A phenylalanine on a helix of YofA, an HTH-type transcriptional regulator from Streptococcus, marked the site studied here, where a 92-residue minibinder was modelled against it. All structures and outcomes below came from computation rather than measurement, and real binding may differ.

Target: MNFNDMSIFVTIYETRSINKSSKILQYAQSNLSARLKVLETELDTKLFYRKYNGLVPTKSGDLFYQFCKETSNNLEKLKKNVKPRKYPS

Starting binder: DDDDSSSSSSSSSSSSRSRLLRIYRKIKRFFRKFVSELAEKAEAAEDDDEERERLIRRAERQLVRILAKYFKRMVRVERLEEEEAKKRAKKR

A model of the two together, with the target as the first chain:
């Protein structure tokens, strides 16, 4: 799992749709579905239920989304803090 | 303030949620501490932009690895608690 996998998950979570995510990320729908399945296998849990025409997050999916957002925030803070100090705030 | 209507579901669900919340808080605290320590190392690199970039790429890989590790642990705890709840219901 890498940061791209996290970004893909976040997009799918926020759109609730592989189809919409495919258009946003410019990946084939089958590619996104396969990457999501690999991610669920690596985490040893389902992150979405398939219902009707869309994806509904599982309890684990909601929790993983919170972790992804927190990780992204902390990484952005790190990148800001490692810039040269000569620049004004 | 009189009544205690939360007798059945709160005993099992409440305990489960408390444990998961404690793990979640530990993970968030660990992430913040980890990022803070890396920021100190990057600051110690000062004018070495290549070293800073290497530290950032390393941090990205480590944060993702740590996230996956701790999230899988939470999933395992939740699964074990579900199994314990089933055993108690079966016994009764």
């Amino acid at each position: 799992m890498n940061f791209n996998d996290m970004s893909i998950f976040v997009t799918i979570y926020e759109t609730r749709s592989i189809n919409k995510s495919s258009k946003i990320l410019q990946y084939a729908q089958s590619n996104l579905s396969a990457r999501l399945k690999v991610l669920e296998t690596e985490l040893d849990t389902k992150l979405f239920y398939r219902k009707y025409n869309g994806l509904v997050p599982t309890k684990s999916g909601d929790l993983f989304y919170q972790f992804c957002k927190e990780t992204s925030n902390n990484l952005e803070k790190l990148k800001k803090n490692v810039k040269p100090r000569k620049y004004p705030s | 303030d009189d009544d205690d209507s939360s007798s059945s579901s709160s005993s099992s669900s409440s305990s489960s949620r408390s444990r998961l919340l404690r793990i979640y808080r530990k993970i968030k605290r660990f992430f913040r501490k980890f990022v803070s320590e890396l920021a100190e190392k990057a600051e110690a690199a000062e004018d070495d932009d290549e070293e800073r970039e290497r530290l950032i790429r390393r941090a990205e890989r480590q944060l993702v690895r740590i996230l996956a590790k701790y999230f899988k642990r939470m999933v395992r705890v939740e699964r074990l608690e579900e199994e314990e709840a089933k055993k108690r219901a079966k016994k009764r």

That phenylalanine, target Phe67, faced the binder's second and third helices. All mutations were in the binder, and the partners named for them belong to the target. Each mutant was built on and compared with the current lead, initially the starting binder.

## Mutant 1

p.Ala39Phe replaced a residue grazing target Leu78, Asn81 and Val82, while p.Arg79Asn removed a salt bridge and backbone hydrogen bond to Asp44. Predicted affinity decreased. The new ring packed against Asn81 and Val82, but the short, neutral asparagine found no steady partner, probably the costlier change.

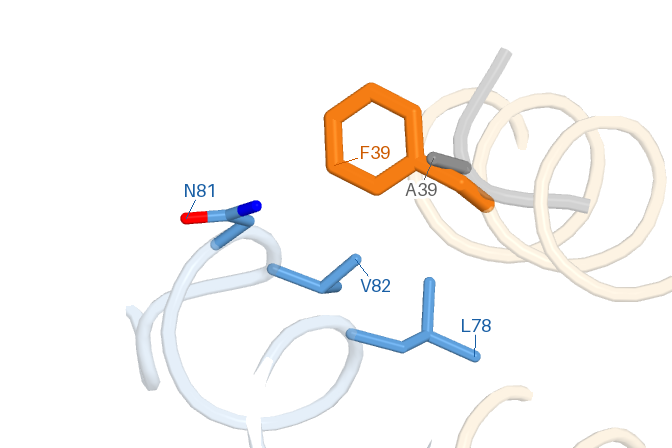
Binder p.Ala39Phe (old side chain gray, new orange) beside target Leu78, Asn81 and Val82 (blue). These views use one predicted model apiece and draw its polar contacts as dashes; the text goes by what most predictions agree on, which may be fewer bonds.

## Mutant 2

p.Tyr24Leu removed a ring resting on target Phe67, and p.Phe71Val one lodged among Leu43, Leu47, Ser60, Leu63, Phe64 and Phe67. The modelled interaction got weaker. The binder could not be placed reliably; valine was perhaps too small for that largely hydrophobic pocket.

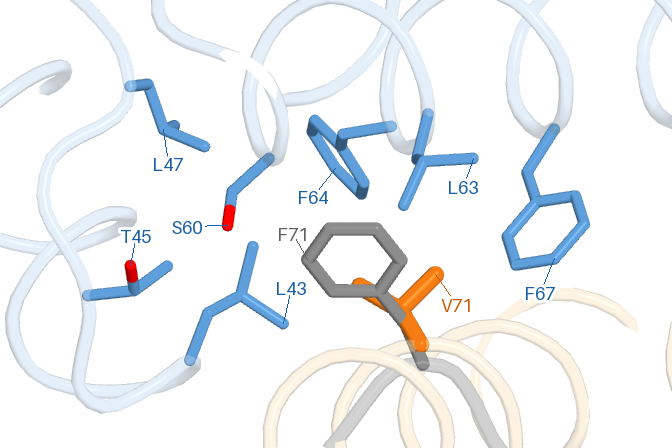
Binder p.Phe71Val among target Leu43, Leu63, Phe64 and Phe67.

## Mutant 3

The mutations were p.Tyr24Gln (previously against target Phe67), p.Val35Phe (Asn74, Leu78), p.Leu67Ile (Met6, Phe64, Phe67, Cys68) and p.Lys72Arg (Leu43). Together they were predicted to strengthen binding, and became part of the current lead.

Binder Phe35 spread across target Thr71, Asn74 and Leu75, the isoleucine exchanged Cys68 for Thr71, and the arginine hydrogen-bonded to the Glu42 backbone. The glutamine only brushed Leu63. Fuller packing around Thr71 plausibly contributed, though no mutation was isolated.

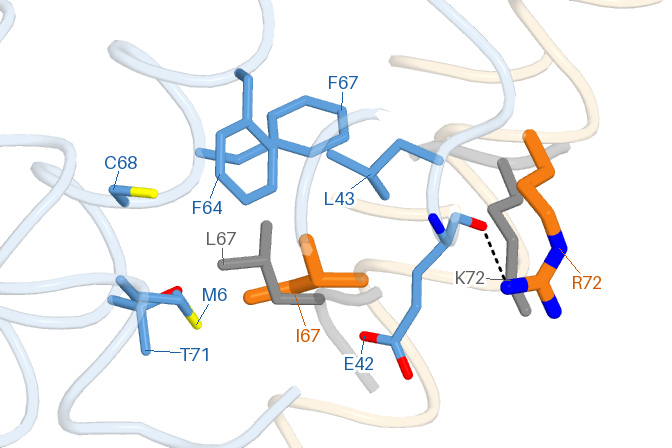
Binder p.Leu67Ile and p.Lys72Arg with target Met6, Glu42, Phe67 and Thr71.

## Mutant 4

p.Glu46Lys, in a loop without steady contacts, accompanied p.Glu60Pro (on target Phe3), p.Leu63Asp (Thr71, Leu75) and p.Arg72Glu (Glu42, Leu43). The set was expected to hurt severely, and no dependable complex emerged. Proline could have disrupted the helix, and the new acids would have faced nonpolar surface or another acid.

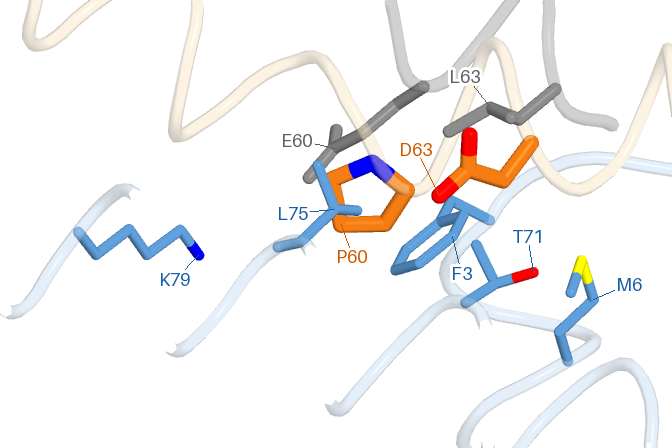
Binder p.Glu60Pro and p.Leu63Asp, overlaid on the earlier design's pose, near target Phe3, Thr71 and Leu75.

## Mutant 5

p.Leu38Val, p.Arg52Asp and p.Met74Trp changed residues lying against target Leu78, Val82 and Phe67, respectively; p.Glu46Leu changed one with no steady partner. Predicted affinity fell sharply. The binder's placement was uncertain, so crowding of Phe67 by tryptophan was only one possible cause.

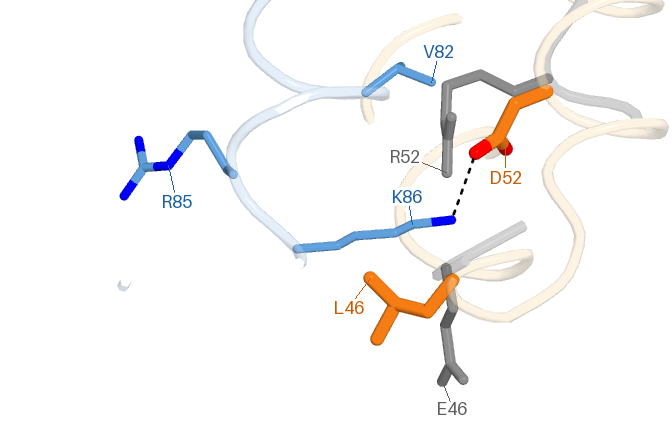
Binder p.Arg52Asp and p.Glu46Leu near target Val82, Arg85 and Lys86.

## Mutant 6

This mutant carried p.Asp47Gly (grazing target Pro84), p.Glu60Leu (on Phe3), p.Ile67Leu (Met6, Phe64, Phe67, Thr71) and p.Phe71Met (the pocket). It was predicted to be harmful. Binder Leu60 added target Leu75, but binder Leu67 lost Met6 and Thr71, and the methionine held only Leu43 and Ser60, suggesting a looser core.

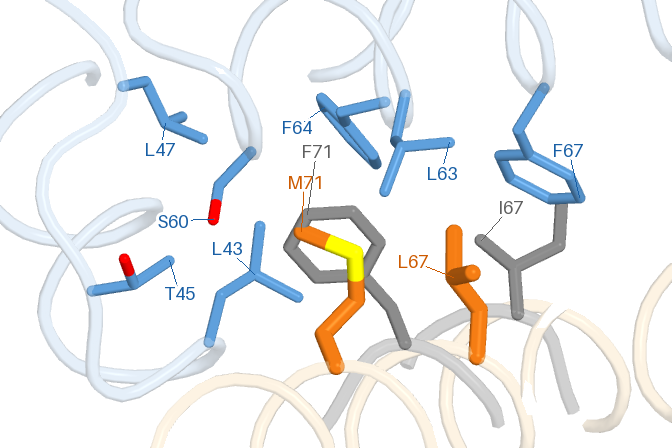
Binder p.Phe71Met and p.Ile67Leu with target Leu43, Ser60, Phe64 and Phe67.

## Mutant 7

p.Ile27Ala shortened a side chain on target Phe67, and p.Glu78Leu replaced one skimming Lys59 and Ser60. The modelled interaction got stronger, and both mutations joined the current lead. The leucine packed against Lys59, whose stem is nonpolar. Alanine still touched Phe67 and may have made room for binder Phe31, which now reached it too.

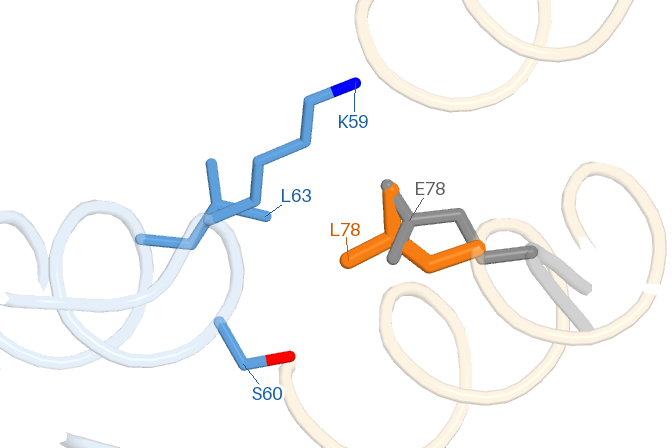
Binder p.Glu78Leu beside target Lys59, Ser60 and Leu63.

## Mutant 8

p.Phe35Tyr (on target Thr71, Asn74 and Leu75) came with p.Ile56Lys (on Lys79), p.Glu60Gly (Phe3, Leu75, salt bridge to Lys79) and p.Arg79Thr (bonded to Asp44). They were predicted to weaken binding greatly. Tyrosine retained only Asn74, glycine scarcely reached Phe3, and the lysine and threonine lacked steady partners. Losses at both ends of the interface probably added up.

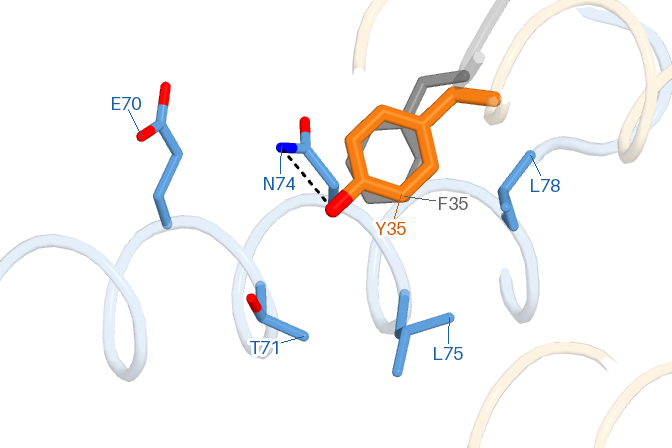
Binder p.Phe35Tyr over target Thr71, Asn74 and Leu75.

## Mutant 9

p.Ala27Asp (on target Phe67), p.Leu63Arg (Thr71) and p.Ile67Trp (Met6, Phe64, Phe67, Thr71) were combined with p.Glu81Leu (just reaching Lys59). A large decrease in predicted affinity followed, with no trustworthy binding arrangement. Charge and bulk were probably hard to accommodate in the hydrophobic centre.

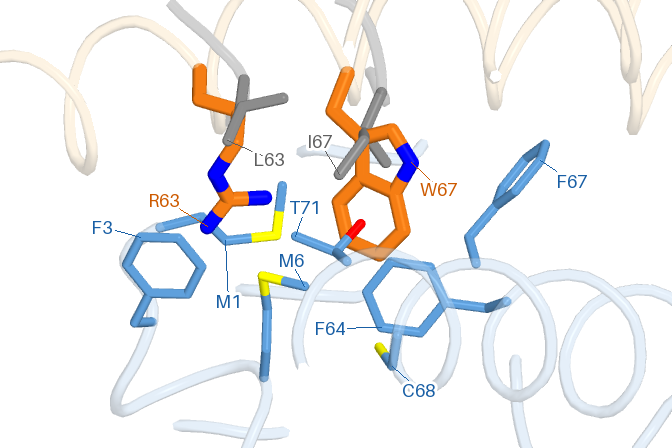
Binder p.Ile67Trp and p.Leu63Arg with target Met6, Phe64, Phe67 and Thr71.

## Mutant 10

p.Lys28Tyr replaced a residue hardly touching target Glu70, and p.Phe71Met again changed the pocket residue. The pair was expected to help and entered the current lead. Tyrosine packed against Phe67 and Glu70, plausibly covering more of the target's ring. Methionine reached Leu43, Ser60, Leu63, Phe64 and Phe67, a fuller fit than in mutant 6, so its value apparently depended on its neighbours.

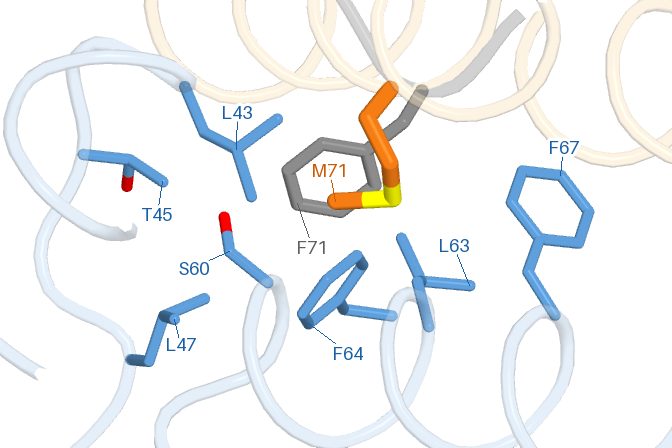
Binder p.Phe71Met among target Leu43, Ser60, Leu63, Phe64 and Phe67.

## Mutant 11

The mutations were p.Leu20Phe (grazing target Leu63), p.Tyr28Trp (on Phe67, Glu70), p.Phe31Leu (Phe67, Thr71) and p.Val64Ala (Met1, Asn2, Phe3, Met6). Predicted affinity hardly moved, and the current lead stayed. New packing of the larger rings on Leu63 and Gln66 may have offset the smaller residues' loss of Thr71, Phe3 and Met6.

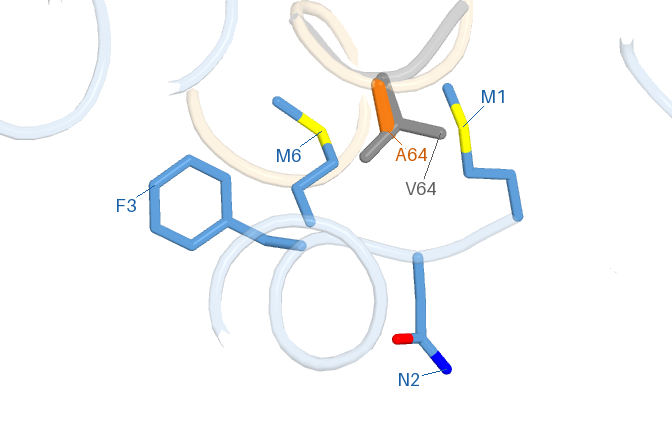
Binder p.Val64Ala beside target Met1, Asn2, Phe3 and Met6.

## Mutant 12

p.Ala68Lys lengthened a residue brushing target Met1 and Leu43, and p.Arg79Lys changed the partner of Asp44. They were predicted to be harmless but no better, and were not kept. Binder Lys79 preserved the bonds to Asp44. Binder Lys68 gained Met1 and a salt bridge to Glu42, perhaps too exposed to matter.

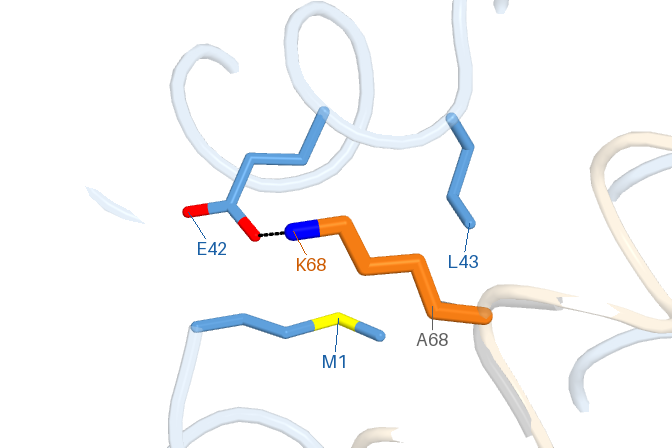
Binder p.Ala68Lys near target Met1, Glu42 and Leu43.

## Mutant 13

p.Phe31Lys (on target Phe67 and Thr71) and p.Leu38Ala (Leu78) joined p.Asp47Gly (no steady partner) and p.Arg79Lys (Asp44). The combination was predicted to weaken binding. Binder Lys31 paired with Glu70 but gave up its packing, and binder Tyr28 left Phe67. The salt bridge seemed a poor substitute for nonpolar cover.

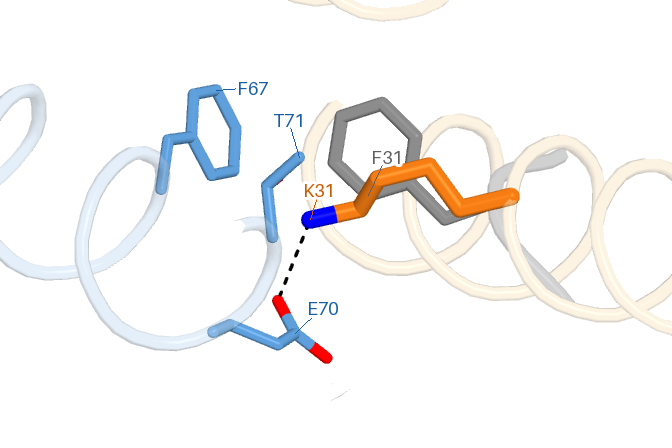
Binder p.Phe31Lys with target Phe67, Glu70 and Thr71.

## Mutant 14

p.Glu60Lys reversed the charge of a residue lying on target Phe3 and salt-bridged to target Lys79, alongside p.Arg79Lys at the Asp44 contact. The modelled interaction was essentially unchanged, so the current lead stood. Despite the nearby like charge, binder Lys60 packed against Phe3 and Leu75, suggesting that the salt bridge was dispensable.

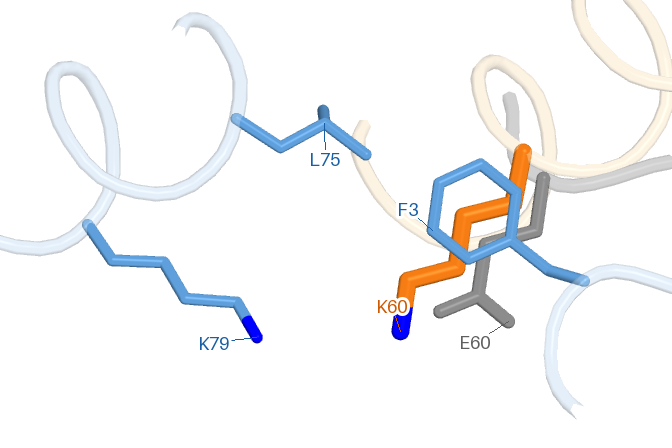
Binder p.Glu60Lys near target Phe3, Leu75 and Lys79.

## Mutant 15

p.Phe35Ile removed the ring spanning target Thr71, Asn74, Leu75 and Leu78, and p.Leu63Met altered a residue on Phe3 and Thr71. These were expected to hurt. Isoleucine kept only Asn74 and methionine only Thr71, so thinner packing was the likely cause.

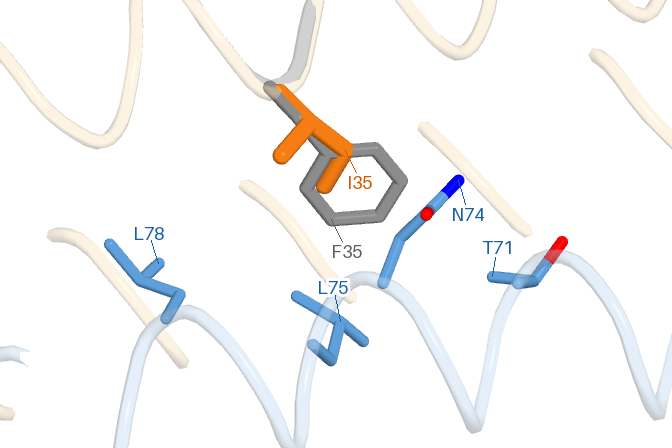
Binder p.Phe35Ile over target Thr71, Asn74, Leu75 and Leu78.

## Mutant 16

p.Tyr28Arg (on target Phe67 and Glu70), p.Ile67Leu (Met6, Phe64, Phe67, Thr71) and p.Met74Val (Leu63, Phe67) accompanied p.Glu60Lys (Phe3, Lys79). Predicted affinity decreased. Arginine formed a salt bridge with Glu70, but it, the valine and binder Phe31 all left Phe67, while the leucine lost Phe64 and Thr71. Uncovering the centre probably outweighed the charge pair.

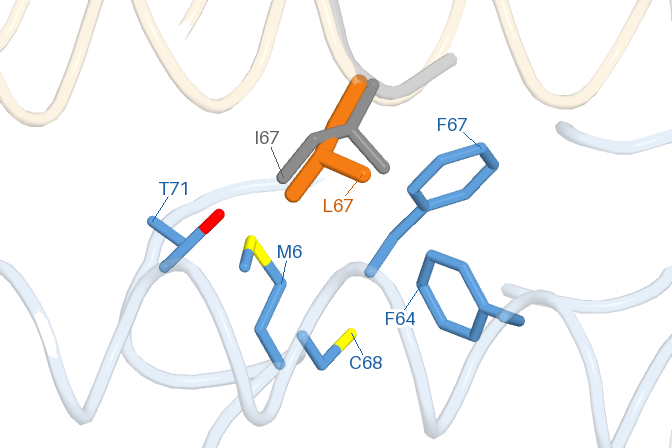
Binder p.Ile67Leu with target Met6, Phe64, Phe67 and Thr71.

## Mutant 17

This mutant combined p.Leu20Ala (grazing target Leu63), p.Phe35Tyr (on Thr71, Asn74, Leu75, Leu78), p.Leu38Ala (Leu78) and p.Met74Gln (Leu63, Phe67). The modelled interaction got much weaker. Tyrosine hydrogen-bonded to the Thr71 backbone but lost Leu78, and glutamine lost Phe67. Trading nonpolar packing for polar groups may have been costly, although these contacts did not fully explain so large a drop.

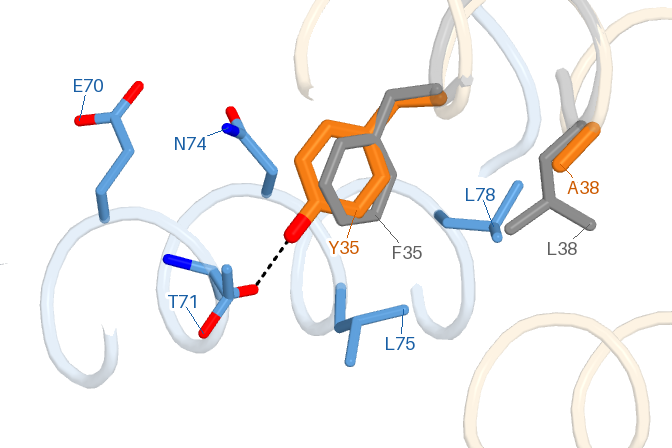
Binder p.Phe35Tyr and p.Leu38Ala with target Thr71, Asn74, Leu75 and Leu78.

## Mutant 18

p.Leu20Tyr enlarged a residue skimming target Leu63, and p.Tyr70Asn shrank one on Phe67. They were predicted to be neutral and were not adopted. The new tyrosine packed against Lys59 and Leu63, and asparagine still touched Phe67, suggesting tolerance at both positions.

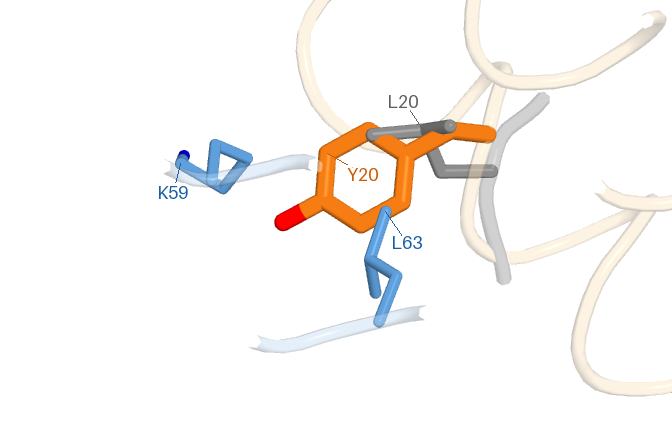
Binder p.Leu20Tyr beside target Lys59 and Leu63.

## The resulting binder

Mutant 10 was the best overall, with a confidently modelled interface and far higher predicted affinity than the start. It carried p.Tyr24Gln, p.Ile27Ala, p.Lys28Tyr, p.Val35Phe, p.Leu67Ile, p.Phe71Met, p.Lys72Arg and p.Glu78Leu.

Final binder: DDDDSSSSSSSSSSSSRSRLLRIQRKAYRFFRKFFSELAEKAEAAEDDDEERERLIRRAERQLVRIIAKYMRRMVRVLRLEEEEAKKRAKKR

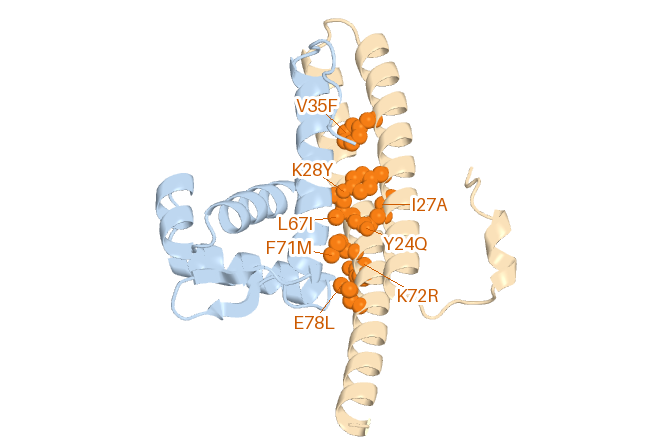
The final complex, with the target pale blue, the binder pale orange and side chains differing from the start as orange spheres.

## What the predictions favored

Although mutations were never tested singly, the predictions favored nonpolar enclosure of target Phe67 by binder Ala27, an aromatic residue at 28, a hydrophobic one at 31, Ile67 and Met74. The adjoining pocket suited a sizeable hydrophobe at binder position 71, methionine or phenylalanine. Along target Thr71 to Leu78, they favored binder Phe35 flanked by leucines at 38 and 63. At the edge, target Asp44 suited arginine or lysine at binder position 79, and target Lys59 accepted leucine at 78.

The changes to avoid were those recurring in mutants with weaker predicted binding: charge or polar groups in place of central packing, tyrosine at binder position 35, leucine restored at 67, shortening at 38 and a neutral residue at 79. Proline or glycine at 60 and tryptophan at 67 or 74 were also suspect, and no new salt bridge brought an evident gain.